A loop tyrosine, flanked by two helices of the binder, is the most distinctive residue of this site on a bacterial PLD phosphodiesterase domain-containing protein. The binder is an 88-residue minibinder. All structures and binding outcomes here come from computation, not experiment.

Target sequence: MQLISSNKKLARTLSRLIESHAEAKFAVAWASSGNSVFDLIQEHTSRITRAIIGTHFYQTHPDVIDAFQGKENARFVLQPSGVFHPKLYLFTSEDRWEALIGSANLTSGALSTNSEAMLLIGGAGDDSTSVRNEVVSLIDRY

Starting binder: SRARREAREAMAELYKIFSPESVAILKKSADRAIDAGMSPDALQQLLLYLIKVTKRSMDKGEITPEQLKRVLELQMELYNIYERKKNQ

Predicted complex (target, then binder):
């Protein structure tokens, strides 16, 4: 269990998670392009098994919509009321899993200028803890 | 159909707000939705294109607060059509 509160460390951690795991799922209120983490996501799209992205307040960049629009593993939340506000990231491989939970959306602001606090948690690949299962279930239900 | 008429009326107002480039994008998506019988999937795509062109217009300073308020009202009308079709 590790607290991440530096933008630089958050960007490095997300990059490591994307590059080192076979499967990724995430649910975020907003996402933007123009940062190295988004570039890595585009390089590793085959690993993304579920992407849920909100659209409130026009905070999600059109490039993100272009990248995921029409894909079966992606959904944009269009509801006009009640803000879709999660910030959940799950990365799994055969031997381990890791999750990031906290304040940070998948945006250039979160990786550079915003004050953010994220908790990095994880476990073994055969670990069936209630937290891992709850995160999987929540992202898949979205 | 009611959904087709409602969407055409909402889009006609939106076309008066946006630049010609944005209108071309929206017309293409609206035509696809009409051709697809106003399916929920096609309406979802239309809403996504509207979100994209609205964000672009905001970033360029090409939309007034009054225009943005009207865009939000029309977006809600289109969302209500989408919800109605999704629940059929």
């Amino acid at each position: 269990m590790q607290l991440i509160s530096s933008n630089k460390k958050l960007a490095r951690t997300l990059s490591r998670l994307i590059e080192s795991h076979a499967e990724a799922k995430f649910a975020v209120a907003w996402a933007s392009s123009g940062n190295s983490v988004f570039d890595l996501i585009q390089e590793h799209t085959s690993r993304i098994t579920r992407a849920i992205i909100g659209t409130h307040f026009y905070q999600t960049h059109p490039d993100v919509i272009d990248a995921f629009q029409g894909k079966e593993n992606a959904r944009f939340v269009l509801q006009p009321s009640g803000v879709f506000h999660p910030k959940l990231y799950l990365f799994t491989s055969e031997d381990r899993w890791e999750a990031l939970i906290g304040s940070a959306n998948l945006t250039s602001g979160a990786l550079s200028t915003n004050s953010e606090a994220m908790l990095l948690i994880g476990g073994a690949g055969d670990d069936s803890t209630s937290v891992r299962n709850e995160v999987v279930s929540l992202i898949d239900r979205y | 159909s009611r959904a087709r008429r409602e969407a055409r009326e909402a889009m006609a107002e939106l076309y008066k707000i946006f630049s010609p480039e944005s209108v071309a994008i929206l017309k293409k998506s609206a035509d696809r939705a009409i051709d697809a019988g106003m399916s929920p999937d096609a309406l979802q795509q239309l809403l996504l294109y509207l979100i994209k062109v609205t964000k672009r217009s905001m970033d360029k300073g090409e939309i007034t607060p009054e225009q943005l308020k009207r865009v939000l009202e029309l977006q809600m009308e289109l969302y209500n059509i989408y919800e109605r079709k999704k629940n059929q």

The tyrosine is target Y58. Binder helix 3 runs past it, along a target helix (P62, I65, D66), to target Q69, F76 and L78. Helix 4 meets Y58 and the target's L78–P80 loop. Each variant makes one substitution in the binder and is compared with the baseline, the best design so far.

Q44V, in helix 3, has a negative predicted effect. The glutamine rests against target L78, which a shorter, branched valine may reach less well. The variant cannot be placed reliably on the target, so this remains an inference.

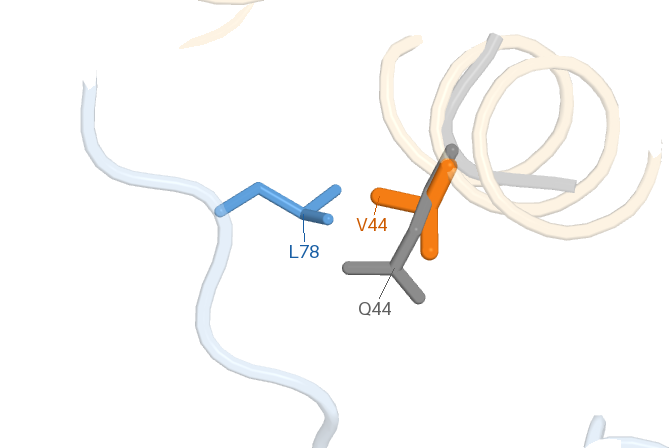
Q44V beside target L78, with the old side chain gray, the new one orange and target residues blue. Throughout, dashed lines are the polar contacts of just the one model drawn; the text goes by what most predictions agree on, which may be fewer bonds.

With Q75M, in helix 4, predicted affinity decreases sharply. The glutamine hydrogen-bonds to target Y58. No dependable complex emerges for methionine, which has similar length but lacks the amide, suggesting that the polar contact matters.

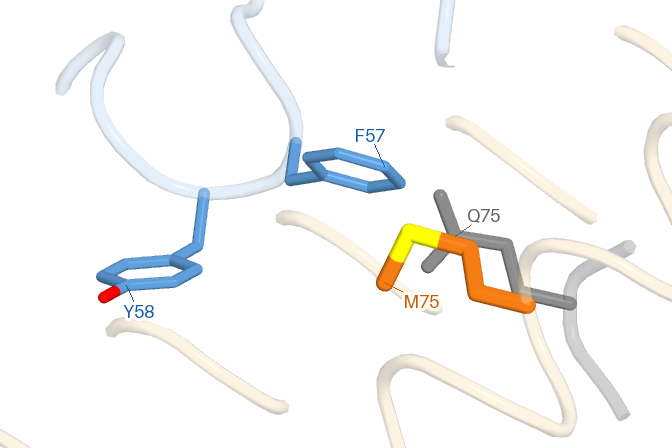
Q75M with target F57 and Y58.

K52E, in helix 3, is predicted to be highly damaging. The lysine lies across target P62 and I65, forms a salt bridge with D66 and hydrogen-bonds to Q69. Glutamate would probably repel D66, although its position is uncertain.

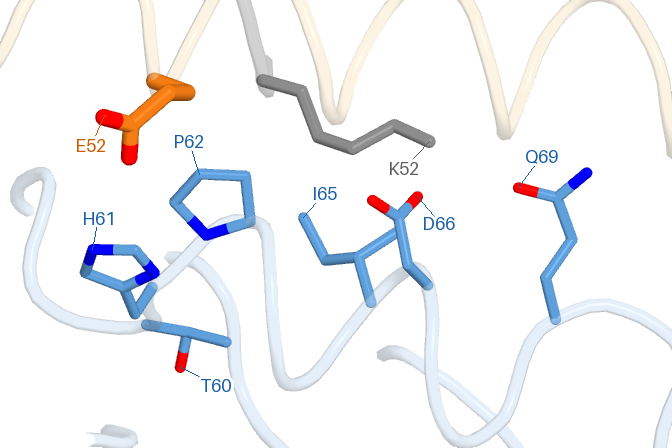
K52E with target P62, I65, D66 and Q69.

The predicted effect of L47P is strongly negative. The leucine contacts target L78 from helix 3. Proline has no backbone NH and may distort that helix as well as removing the contact; no reliable binding mode is found.

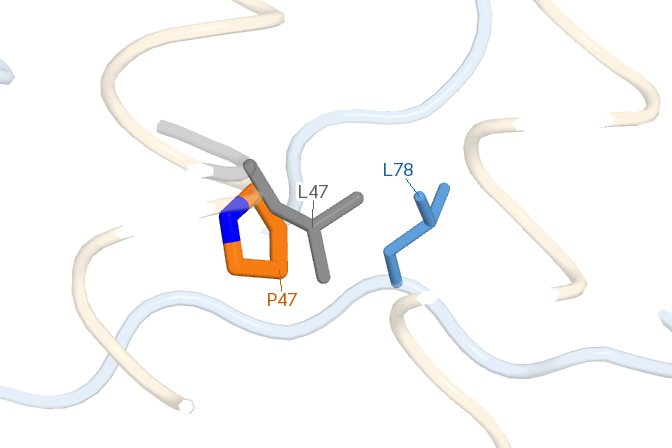
L47P beside target L78.

Predicted affinity decreases with M58L, in helix 3. The binder's methionine leans on target Y58. The variant's placement is unresolved, but branched leucine may follow the ring less easily than a flexible chain does.

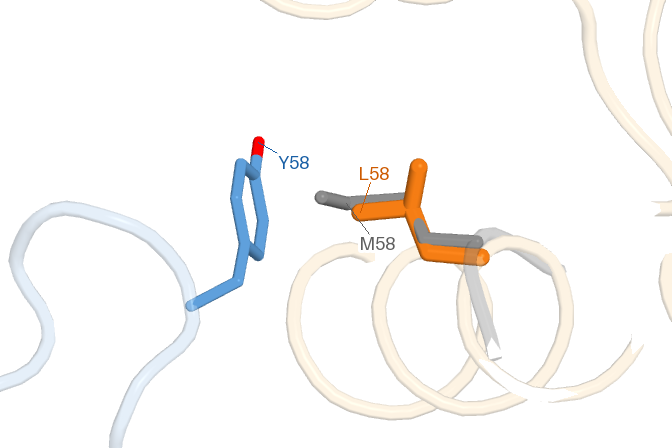
Binder M58L beside target Y58.

Y49T, in helix 3, is predicted to be advantageous and enters the baseline. The tyrosine only grazes target Q69, and threonine makes no persistent contact with the target. The contacts therefore do not explain the gain.

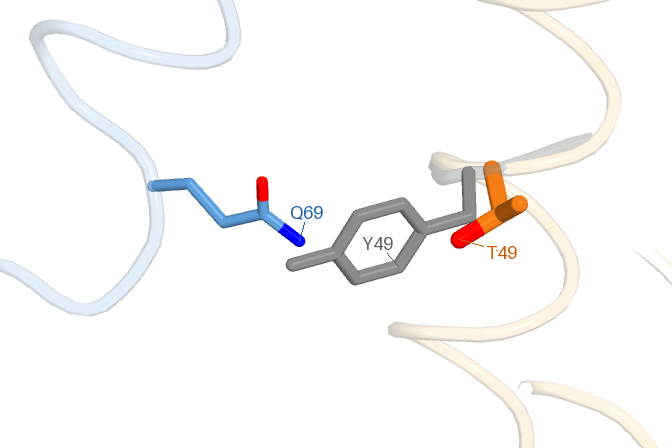
Y49T near target Q69.

For R56F, in helix 3, predicted affinity decreases steeply. The arginine sits against target P62 and pairs with the carboxylate of D66. Phenylalanine cannot form that salt bridge, a likely reason for the loss, though the modelled complex is too uncertain to confirm it.

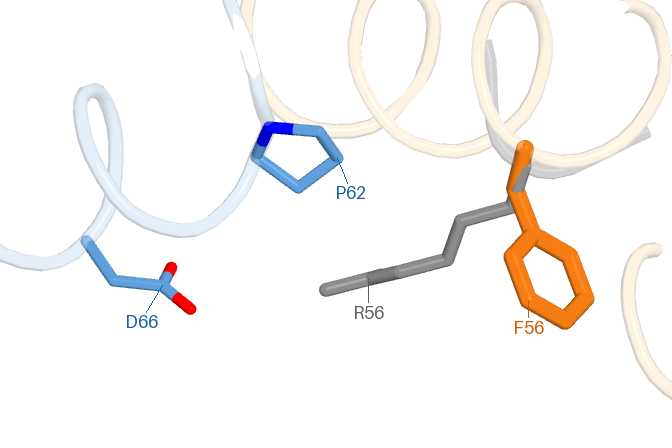
R56F with target P62 and D66.

L48M, also in helix 3, has a large negative predicted effect. The leucine nestles among target I65, Q69 and the strand residue F76. Methionine is also hydrophobic yet yields no trustworthy arrangement, which suggests that shape matters here.

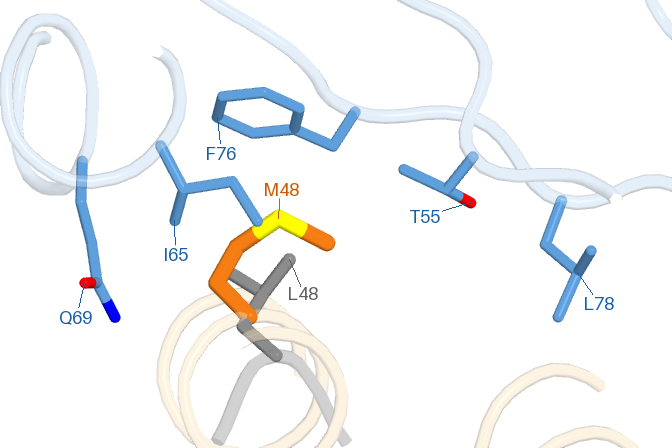
L48M with target T55, I65, Q69, F76 and L78.

L48G is predicted to be severely damaging. Glycine removes the side chain that meets target I65, Q69 and F76, and the binder has no well-defined placement. An unfilled space and a less stable helix are both plausible causes.

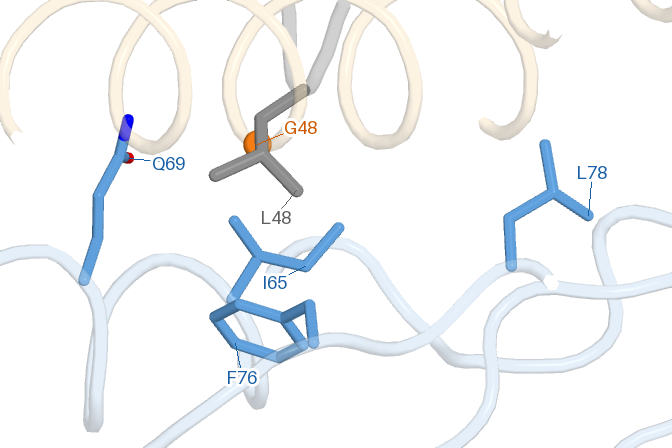
L48G with target I65, Q69, F76 and L78.

I51K, in helix 3, greatly decreases predicted affinity. The isoleucine fits against target T55 and Y58. Lysine would probably bury a charge in this close packing, but its contacts cannot be assigned with confidence.

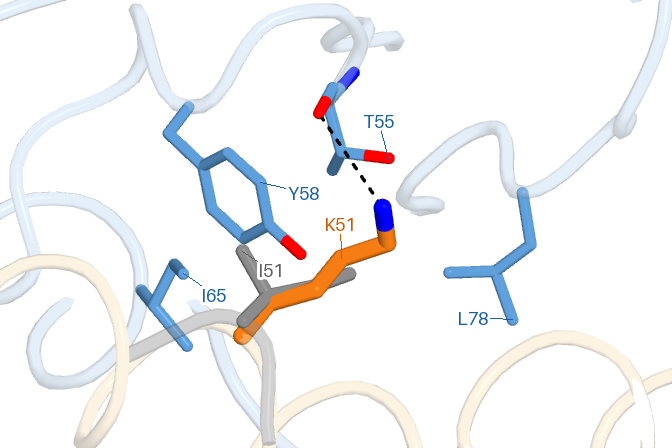
I51K with target T55, Y58, I65 and L78.

With K52M, the predicted effect is strongly negative. Methionine resembles the lysine's nonpolar stem but cannot replace its salt bridge to target D66 or its hydrogen bond to Q69. No reliable complex results, and the charged tip appears to be what is missed.

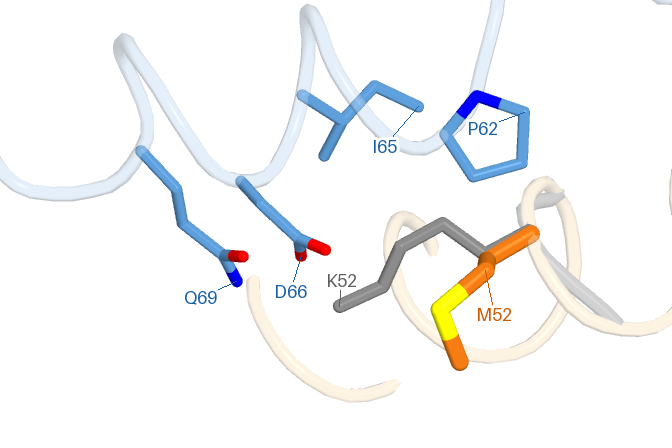
K52M laid onto the earlier design's pose, with target P62, I65, D66 and Q69.

K55R, in helix 3, greatly increases predicted affinity. Like lysine, arginine lies against target Y58 and P62, and it adds hydrogen bonds to the backbone of Y58 and Q59. Its longer reach and broad guanidinium group probably let it grip the loop's exposed carbonyls. The baseline becomes Y49T+K55R.

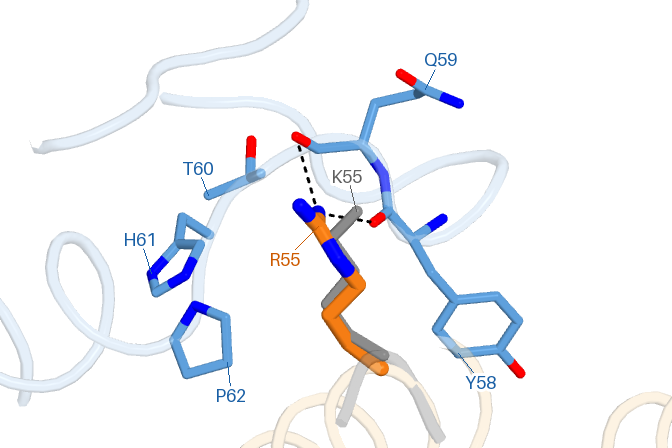
K55R with the target segment from Y58 to P62.

L48F is predicted to be very damaging. The ring keeps target I65 and F76 but exchanges Q69 for L78. Binder R55 gains contact with target H61, while binder Q45 loses its hold on Q69 and K52 its hydrogen bond to that residue. The added bulk seems to disrupt the neighbouring polar contacts.

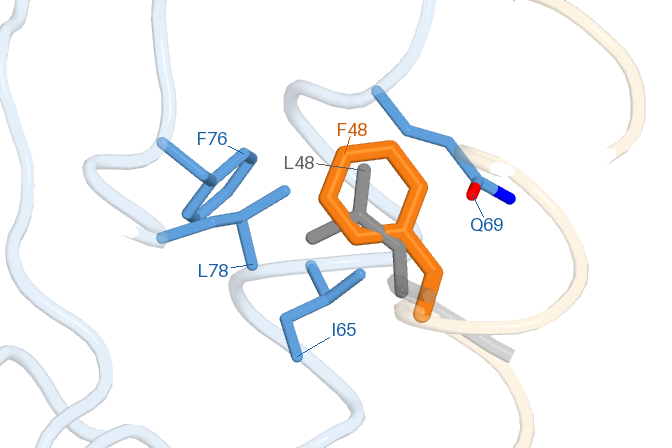
L48F with target I65, Q69, F76 and L78.

Predicted affinity decreases markedly with M58T. The binder's methionine reaches target Y58, whereas threonine has no lasting target contact. It is probably too short to cover the ring, and its branching is less suited to a helix.

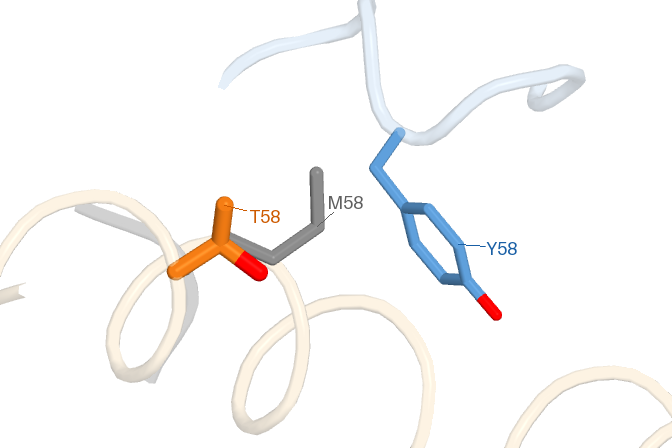
Binder M58T near target Y58.

K52I has a strongly negative predicted effect. Isoleucine preserves the packing with target P62 and I65 but loses the bonds to D66 and Q69. Together with the glutamate and methionine variants, this points to a need for the positively charged, hydrogen-bonding tip.

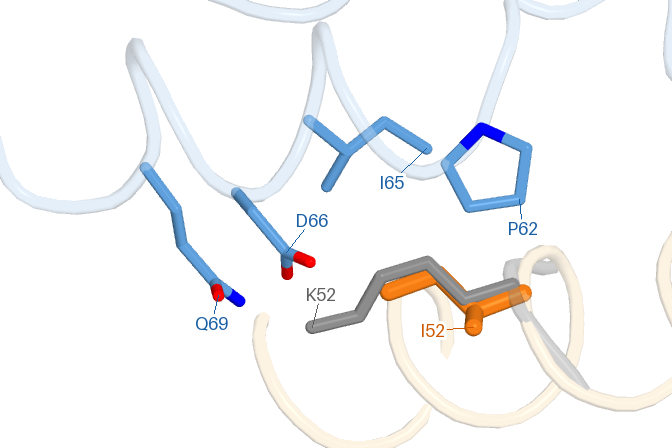
K52I with target P62, I65, D66 and Q69.

Y79V, in helix 4, leaves predicted affinity essentially unchanged and is not retained. The tyrosine spans target L78, Q79 and P80, while valine reaches only P80. New packing of binder Q44 and Y82 on target L78, and of binder E83 on P80, may compensate.

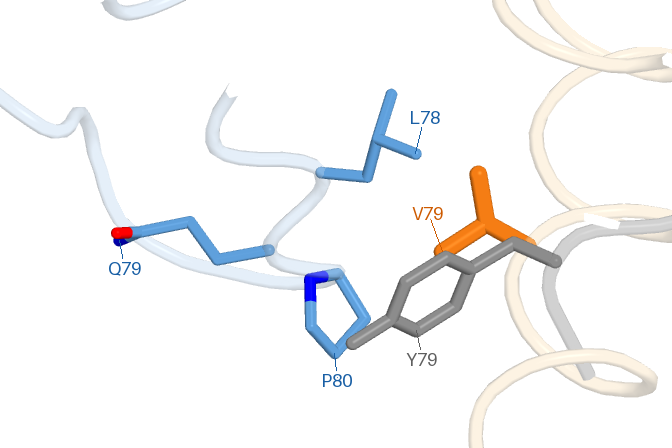
Binder Y79V with target L78, Q79 and P80.

The predicted effect of L72S, in helix 4, is positive, and the baseline becomes Y49T+K55R+L72S. Leucine presses on target Y58, which serine merely brushes. Reduced contact does not itself explain a gain, although the smaller residue might ease crowding around the ring.

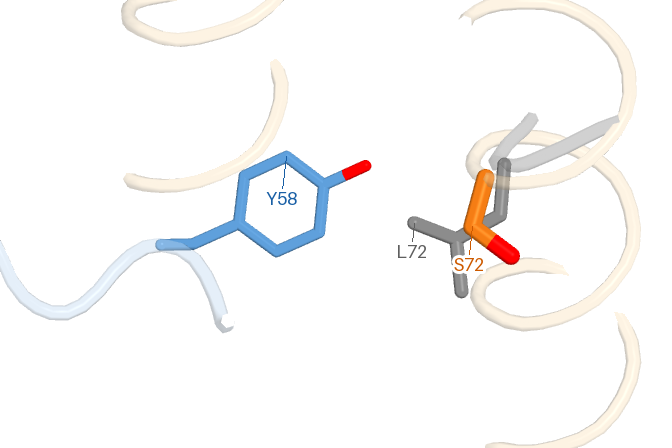
L72S beside target Y58.

Y79H decreases predicted affinity. Histidine still meets target L78 and Q79 and adds a hydrogen bond to the Q79 backbone, but it loses P80. Since the tolerated valine keeps P80, packing on this proline may be worth more than the new bond.

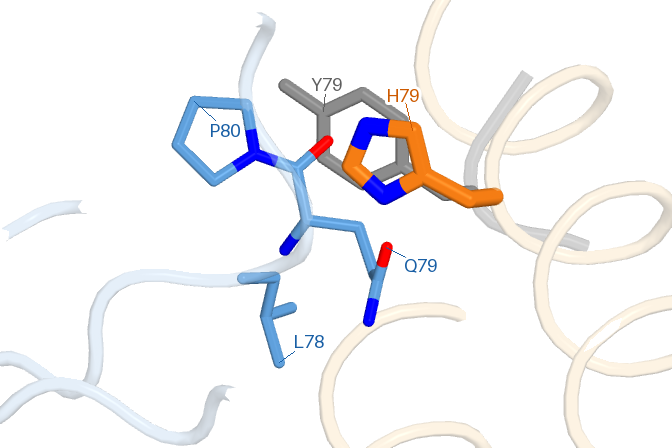
Binder Y79H with target L78, Q79 and P80.

M58F is predicted to be tolerated, with no clear gain, so methionine stays. Phenylalanine makes no stable target contact, and binder R55 stops packing against target Y58 as S72 begins to. Binder K86 also approaches the like-charged target R75. These shifts do not clearly explain why phenylalanine fares better than leucine or threonine.

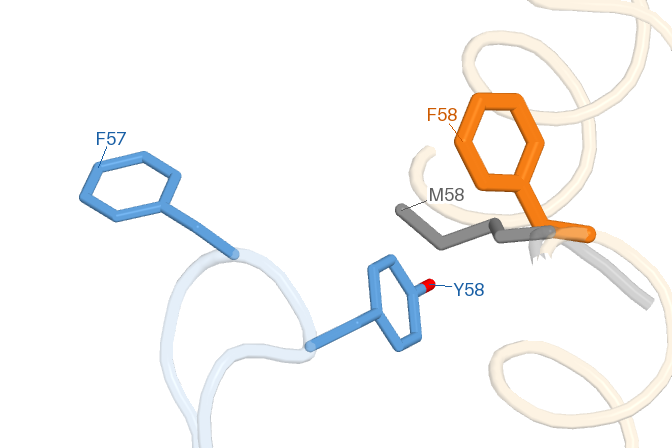
Binder M58F with target F57 and Y58.

The best design overall is Y49T+K55R+L72S, with a confidently modelled interface and a predicted affinity far above that of the starting binder.

Final binder: SRARREAREAMAELYKIFSPESVAILKKSADRAIDAGMSPDALQQLLLTLIKVTRRSMDKGEITPEQLKRVSELQMELYNIYERKKNQ

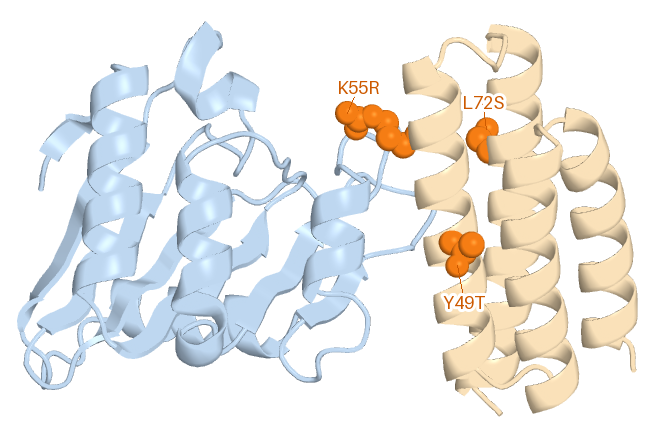
The final complex, with the target pale blue, the binder pale orange and the side chains of Y49T+K55R+L72S as orange spheres.

The predictions favor a binder whose helix 3 combines closely fitted hydrophobic residues with long, positively charged ones. Binder L47 covers target L78, L48 fits among I65, Q69 and F76, and I51 meets T55 and Y58. Binder K52 and R56 pair with target D66, while Q45 and K52 hydrogen-bond to Q69. Around target Y58, the preferred binder residues are arginine at 55 to engage the loop backbone, glutamine at 75 for its hydrogen bond, and methionine at 58, where phenylalanine is also tolerated. Binder position 79 accepts tyrosine or valine, both of which reach target P80, and small polar residues do better than the original large ones at 49 and 72.

The same predictions argue against removing the positive charge at binder 52 or 56, replacing leucine at 48, or introducing lysine at 51 or proline at 47. They also disfavor leucine or threonine at 58, histidine at 79, and the nonpolar replacements tried for the glutamines at 44 and 75.